A leucine on a helix of the target, a NUDIX hydrolase from Actinomycetes, lies at the heart of this site, and the starting nanobody reaches it with both CDR1 and CDR3.

Target: MTNLRGNPCDNTSVGVLITDPAGRLLLLRRATAPVGMAPVAGHVDDHGTPADAARREVTEEVGLTVRTLDPVADGWRPNACRRRPGPRGTGHHWFVYRAAVTGAVRADPEAAHEVGWYTPDEVRDLADRTVAHARGHVGAERFAEAPGIEPVWLRFLHDLALVDTATADLAAVDALAAGRPPRPRA

Starting nanobody: QVQLQESGGGLVQAGGSLRLSCAASGSISSFNVMGWYRQAPGKQRELVAAISYIGFTTYANSVKGRFTISRDNAANTVYLQMNSLKPEDTAVYYCNVRDISEDFSGTDYWGQGTQVTVSS

Predicted complex (target, then binder):
């Protein structure tokens, strides 16, 4: 009975993968639940098409200008949202894009958003933190202090072959993404 | 259909180097992952290295620092530079292309494999 108070979720989100010439991935520390490091992401709401929302989110969250926006994939994930469940229940239809961008990263220093460029090895380390949390080895307070990848994004990065996470670990991550508490495994 | 043409295998002494290449032809989506797997006799096929269309790389721990994967997107060609080779690297190396579809599923295409033999 997780009756979320406030406006309902629109069940639609965008995510934007941005890399630099060195092959690093742009990630933000989310200021709101769910806790974790994620690419630029947000609800579509009434901001036009998913592509329009993606361009807006890039500008608003990291101050960059999209030069090109290429669709990567889209699909449903049963991930939790801080908003009340929408008409489609818990989850979002995600539209994931790759963007070429210009400008310098400018995050709001007052927001909890930390924005940085992460190497593949650093992304692996963040993924390991998420798995440890999903498995119950790292509690919620410690995870919030030093987060890993936001759980639904760990699933996406795995499906896009940007990290390699064991199948059993992914099941725990999926449960966490859906809002289920972490549980130790036997 | 996607066809893969591998080259660059062979016999080399321990400590030596080889460079594998694999060109993909045919119709693949704009978002794909190219990589190399290997299989030694009596063992299961294992990932060696992969590189996404956007340049994000993954390496098996056993090859980090010694192997470098790269790709040429215009030619849909992937390369594996193998340095400081060890006898344990002896295996058949398979090129792989994973063509990721719109629903996050993927189709795997495999090369026929090229033998790499590292003698002591």
């Amino acid at each position: 009975m997780t009756n979320l108070r406030g406006n309902p979720c629109d069940n639609t989100s965008v995510g934007v993968l941005i890399t630099d010439p060195a092959g690093r991935l742009l990630l933000l520390r989310r200021a709101t639940a769910p806790v974790g490091m994620a690419p630029v992401a947000g609800h579509v709401d009434d901001h036009g098409t998913p592509a329009d929302a993606a361009r807006r989110e890039v500008t608003e969250e990291v101050g960059l200008t999209v030069r090109t926006l290429d669709p990567v994939a889209d699909g449903w994930r049963p991930n939790a949202c801080r908003r009340r469940p929408g008409p489609r229940g818990t989850g979002h239809h995600w539209f994931v894009y790759r963007a070429a961008v210009t400008g310098a990263v400018r995050a709001d220093p007052e927001a909890a958003h930390e924005v940085g460029w992460y190497t593949p090895d650093e992304v692996r380390d963040l993924a390991d933190r998420t798995v440890a949390h999903a498995r119950g080895h790292v509690g919620a307070e410690r995870f919030a202090e030093a987060p890993g990848i936001e759980p639904v994004w760990l699933r996406f990065l795995h499906d896009l072959a940007l990290v390699d996470t064991a199948t059993a670990d992914l099941a725990a991550v999926d449960a966490l993404a859906a809002g289920r508490p972490p549980r130790p495994r036997a | 259909q996607v066809q893969l043409q591998e080259s660059g295998g062979g016999l080399v002494q321990a400590g030596g180097s080889l460079r594998l290449s694999c060109a993909a032809s045919g119709s693949i989506s704009s978002f794909n992952v190219m990589g190399w797997y290997r299989q030694a006799p009596g063992k299961q096929r294992e990932l060696v290295a992969a590189i996404s269309y956007i340049g994000f790389t993954t390496y098996a721990n056993s090859v980090k620092g010694r192997f470098t994967i790269s790709r040429d997107n215009a030619a849909n060609t992937v390369y594996l530079q193998m340095n400081s080779l060890k006898p344990e690297d002896t295996a058949v190396y398979y090129c792989n292309v994973r063509d990721i579809s719109e629903d996050f599923s993927g189709t795997d295409y495999w090369g026929q494999g090229t033998q790499v033999t590292v003698s002591s």

Numbering runs sequentially along each chain rather than by an antibody scheme. That leucine is the target's L160. CDR3 also covers the neighbouring strand around the target's D74, CDR2 lies against its L162, and the binder's framework K64 forms a salt bridge with its D121. All structures and changes in binding here are computed, not measured.

## Candidate 1: F104→M

The first mutation is F104→M, and the result is predicted to be a far looser binder than the starting design. In CDR3, F104 packs against the target's A73, D74, G75, V96, F156, D159 and L160. With methionine, no reliable pose emerges. A flexible chain probably cannot fill this space between strand and helix as a flat ring does.

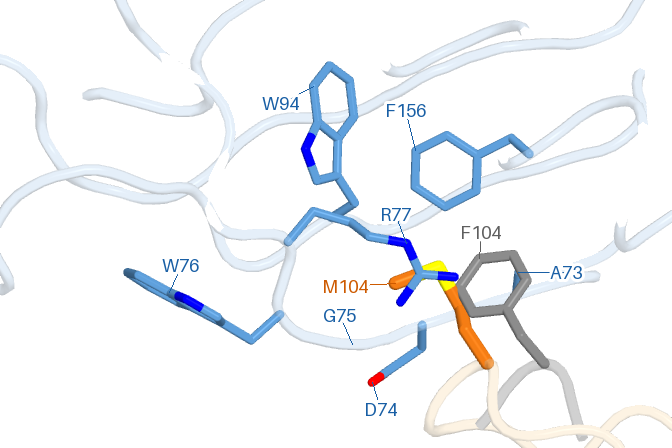
F104→M near the target's A73, D74, G75 and F156, with the old side chain gray, the new one orange and target residues blue. Throughout, dashed lines are the polar contacts of just the one model drawn; the text follows the consensus of the predictions, so the two can differ.

## Candidate 2: I100→V

The I100→V form is predicted to perform far worse than the running best. I100, also in CDR3, rests on the target's L160, while the valine variant cannot be placed with confidence. Valine is only one carbon smaller, so the fit may depend on isoleucine's full reach.

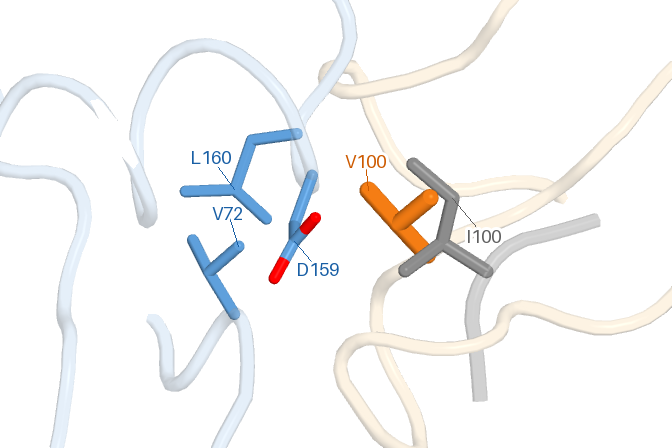
I100→V near the target's V72, D159 and L160.

## Candidate 3: F56→M

With F56→M, the modelled grip is worse. This CDR2 ring lies on the target's P120, V123 and L162, and methionine yields no dependable pose. Being hydrophobic seems insufficient here; the patch probably suits a broad ring.

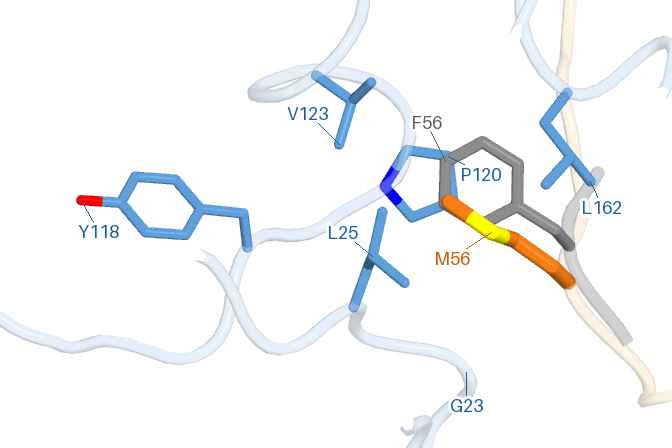
F56→M near the target's P120, V123 and L162.

## Candidate 4: I100→T

Given I100→T, predicted binding drops sharply. Where isoleucine meets the target's L160, threonine leaves the pose unresolved. It keeps the branched shape but is shorter and carries a hydroxyl, presumably a poor match for leucine.

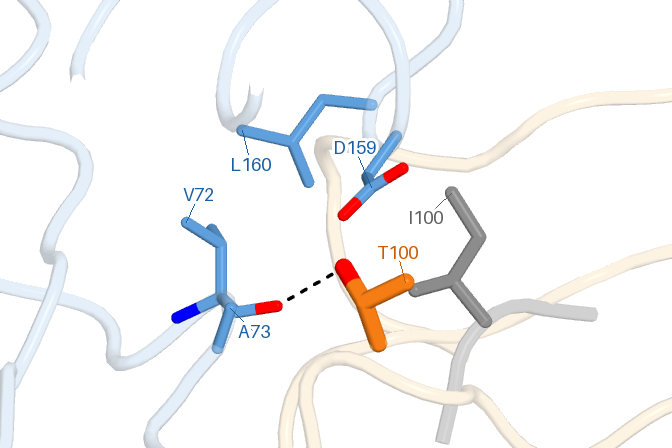
I100→T near the target's V72, A73, D159 and L160.

## Candidate 5: S52→R

Owing to S52→R, the computed complex weakens greatly. S52 in CDR2 only grazes the target's L162, and arginine gives no trustworthy pose. There may be too little room for a long, charged side chain.

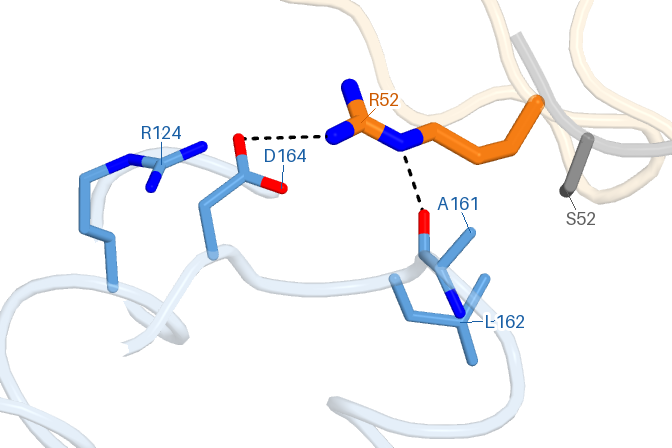
S52→R near the target's R124, A161, L162 and D164.

## Candidate 6: Y53→F

Next is Y53→F, which gives a far tighter predicted binder than the running best. Y53 in CDR2 has no consistent target contact, whereas F53 packs on the target's V72 and hydrogen-bonds through its backbone to the target's R98. Losing the hydroxyl plausibly lets the ring settle onto a nonpolar surface.

The binder's F31 also gains the target's P71 while leaving L160, its T58 gains a hydrogen bond to the target's R124, and its F104 loses the target's G75. F53 is carried forward.

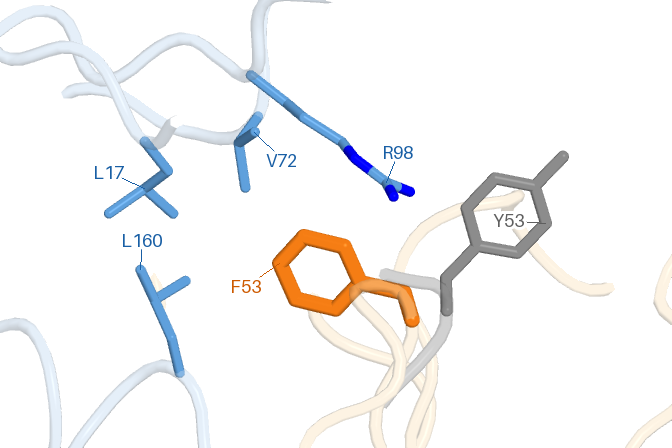
Y53→F near the target's L17, V72, R98 and L160.

## Candidate 7: R98→L

The R98→L form performs far worse in the prediction. This is the binder's own R98, in CDR3, and both arginine and leucine merely brush the target's A161. However, the binder's F104 loses the target's D74 and V96, and its E102 sits near the like-charged D74. The arginine may support the loop's shape.

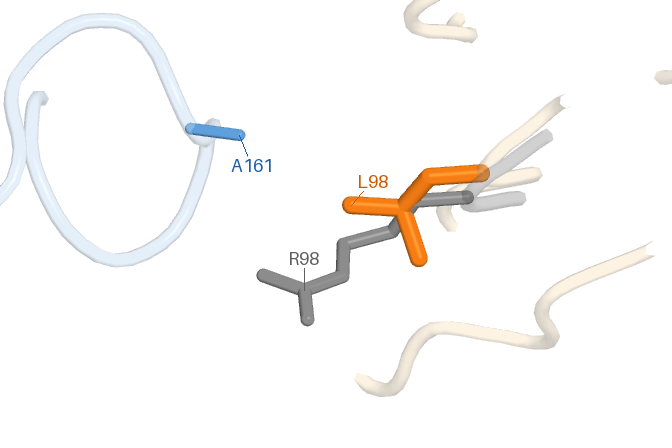
The binder's R98→L beside the target's A161.

## Candidate 8: F53→H

With F53→H, the predicted grip is much worse. Histidine still packs on the target's V72, but hydrogen-bonds to that residue's backbone in place of the bond to the target's R98. The pose shifts, and the binder's F31, T58 and E102 lose their links to the target's P71, R124 and D74 respectively. Taken with tyrosine, this suggests the spot prefers a wholly nonpolar ring.

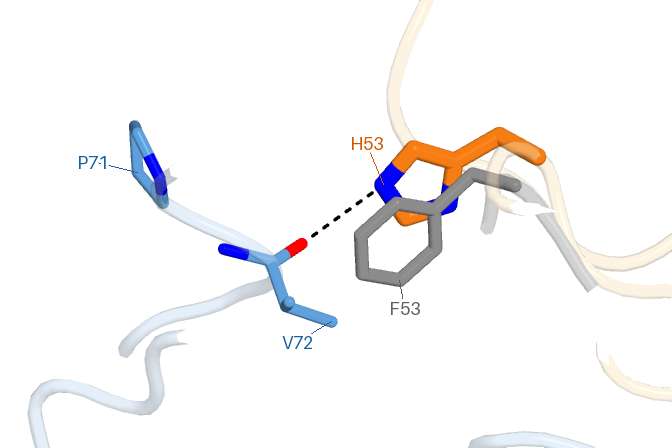
F53→H near the target's P71 and V72, with the old binder laid onto the new pose.

## Candidate 9: V33→A

Given V33→A, predicted binding rises. V33 in CDR1 packs on the target's A161, which alanine hardly touches, and the binder's F104 regains the target's G75. Trimming this side chain may let the rest of the interface seat better. A33 joins F53 in the running best.

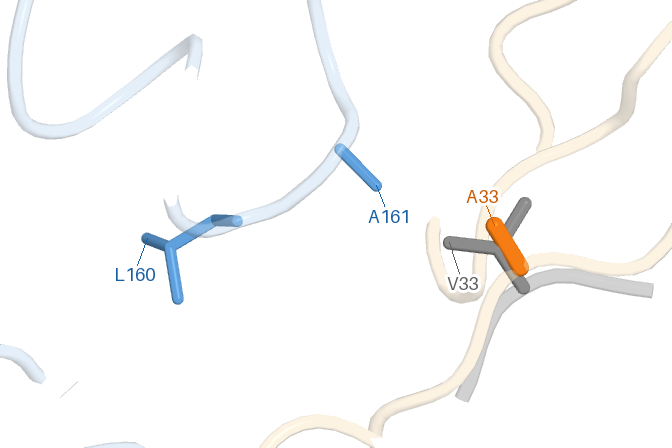
V33→A near the target's L160 and A161.

## Candidate 10: I100→L

Owing to I100→L, the modelled complex weakens. Both isomers pack on the target's L160, so the contacts don't explain the loss. Isoleucine's particular branching may fit better or steady CDR3.

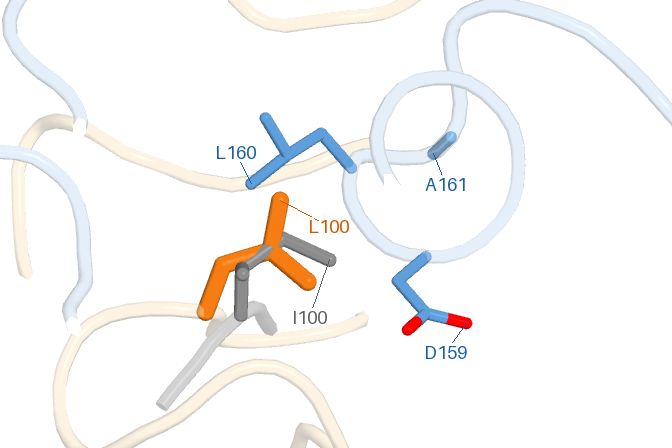
I100→L near the target's D159, L160 and A161.

## Candidate 11: F104→W

Here the mutation is F104→W, and the binder is expected to be far looser than the running best. Tryptophan keeps phenylalanine's packing partners except the target's G75, and adds a hydrogen bond to the backbone of the target's D74. The binder's F31 also loses the target's P71. The larger ring probably fits too awkwardly for that bond to compensate.

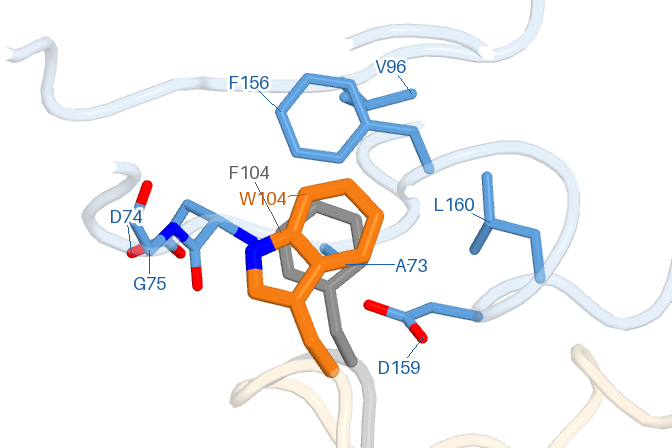
F104→W among the target's A73, D74, G75, V96, F156, D159 and L160.

## Candidate 12: F104→Y

The F104→Y form is computed to perform far worse. Tyrosine retains all of phenylalanine's packing and adds hydrogen bonds to the backbones of the target's A73 and W94, so contacts alone don't account for this. Burying a hydroxyl means stripping away its water, which may cost more than those bonds repay.

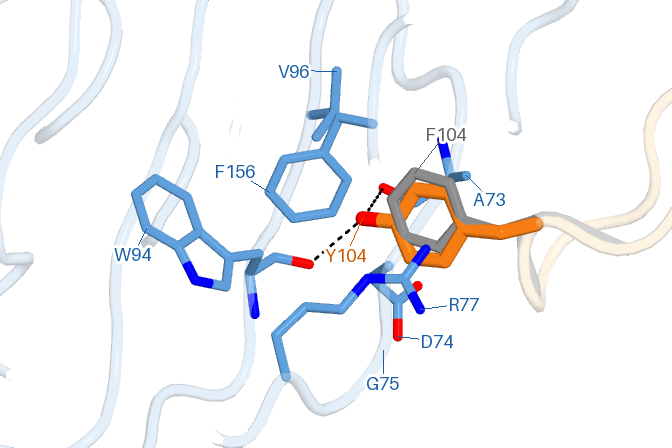
F104→Y near the target's A73, G75, W94, V96 and F156.

## Candidate 13: I54→R

With I54→R, the expected grip is far worse. I54 in CDR2 packs against the target's T19, R98 and L162, while the arginine variant has no credible pose. A bulky positive group beside the target's R98 probably brings both crowding and repulsion.

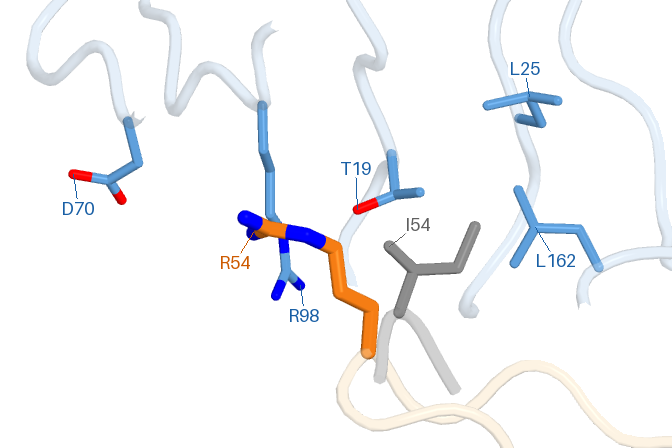
I54→R near the target's T19, R98 and L162, with the variant laid onto the earlier design's pose.

## Candidate 14: F104→R

Given F104→R, computed binding drops steeply. Phenylalanine's extensive packing gives way to a glancing touch on the target's D159. The pose moves, and the binder's E102 loses its backbone hydrogen bond to the target's D74. Despite the nearby aspartates, this pocket appears to want a nonpolar ring rather than a countercharge.

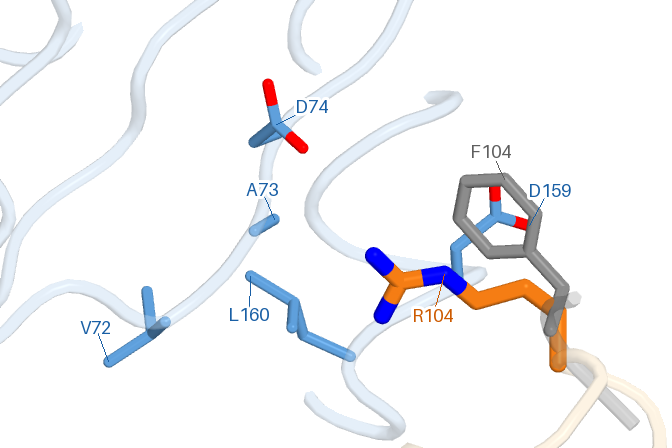
F104→R near the target's A73, D74, D159 and L160, with the old binder laid onto the new pose.

## Candidate 15: F56→A

Owing to F56→A, the predicted complex weakens greatly. In the running best, F56 covers the target's L25, P120, V123 and L162; alanine only skims P120 and L162. The binder's T58 also loses its hydrogen bond to the target's R124. As methionine suggested, the ring seems to anchor this side of the interface.

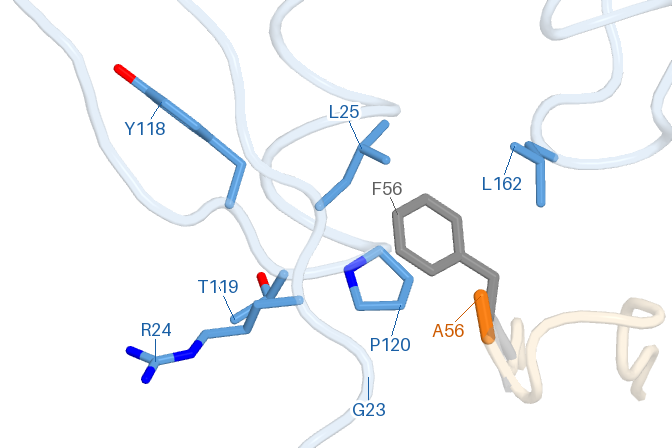
F56→A near the target's L25, Y118, P120 and L162.

## Candidate 16: I100→N

The mutation now is I100→N, giving a far looser binder in the model. Asparagine still packs on the target's L160, and the binder's F31 picks up the target's D70. But the hydrogen bonds from the binder's T58 and E102 to the target's R124 and D74 disappear. A polar amide probably seats poorly on leucine, with effects across the interface.

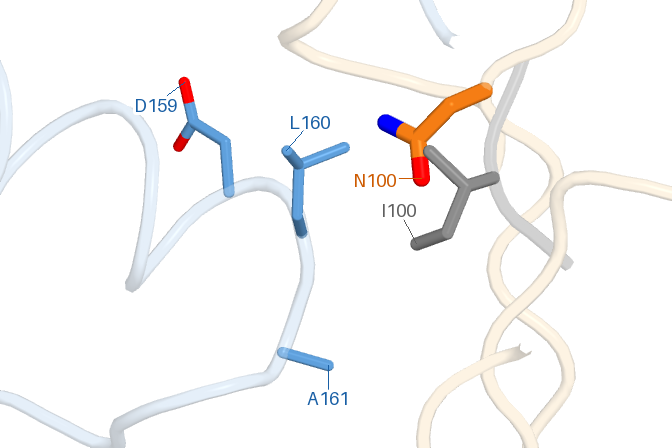
I100→N near the target's D159, L160 and A161.

## Candidate 17: S101→P

The S101→P form is predicted to perform worse. S101 in CDR3 lightly touches the target's V72 and A73, and proline keeps only the touch on A73. So small a change explains little. Proline may constrain the backbone unfavorably next to the binder's E102.

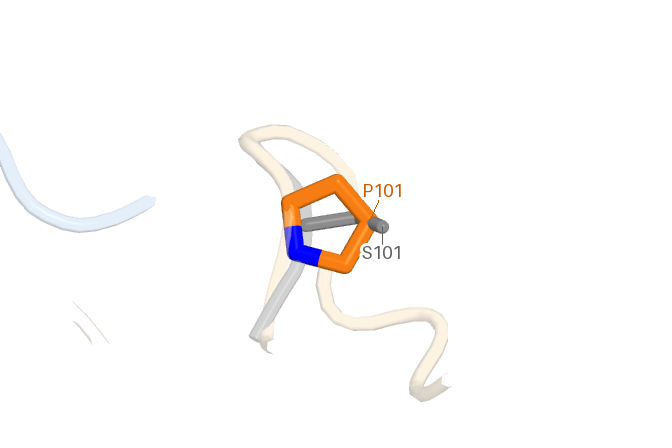
S101→P, with no target residue close enough to be drawn.

## Candidate 18: F31→I

With F31→I, the predicted grip is better. F31 in CDR1 packs on the target's P71 and V72, while isoleucine keeps only V72. The contacts don't explain the gain, though a smaller side chain may sit more easily where the binder's F53 also meets V72. I31 is kept.

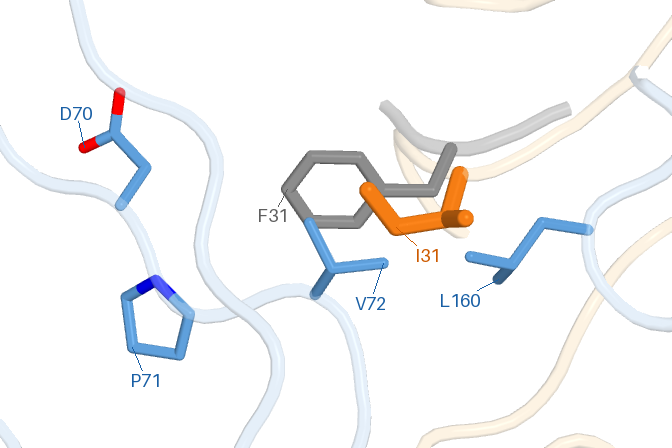
F31→I near the target's D70, P71, V72 and L160.

## What this target wants

The overall best combines Y53→F, V33→A and F31→I. It has a confidently modelled interface and is predicted to bind far better than the starting design.

Final nanobody: QVQLQESGGGLVQAGGSLRLSCAASGSISSINAMGWYRQAPGKQRELVAAISFIGFTTYANSVKGRFTISRDNAANTVYLQMNSLKPEDTAVYYCNVRDISEDFSGTDYWGQGTQVTVSS

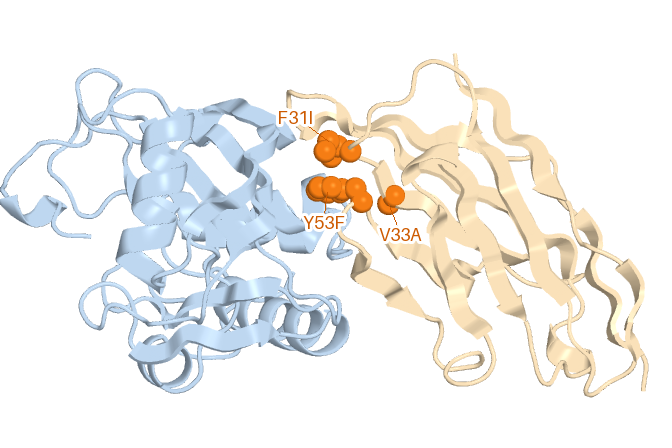
The whole final complex, with the target pale blue, the binder pale orange and side chains that differ from the start as orange spheres.

The predictions favor phenylalanine at three binder positions: F104 between the target's D74 strand and L160 helix, F56 on its L25, P120, V123 and L162, and F53 on its V72. Isoleucine is favored at 100 against the target's L160, at 54 against its T19, R98 and L162, and at 31 against its V72. At 33, alanine is preferred to valine.

Around this core, the final model has polar links worth preserving: the binder's T57 and T58 to the target's R124, K64 to the target's D121, and E102, backbone to backbone, to the target's D74.

The predictions argue against polar or larger rings at 104 and polar rings at 53, even when they add hydrogen bonds. They also disfavor methionine at 56 or 104, alanine at 56, arginine at 52, 54 or 104, proline at 101, leucine for the binder's R98, and even close relatives of isoleucine at 100. Above all, they favor nonpolar side chains of closely matched size and shape.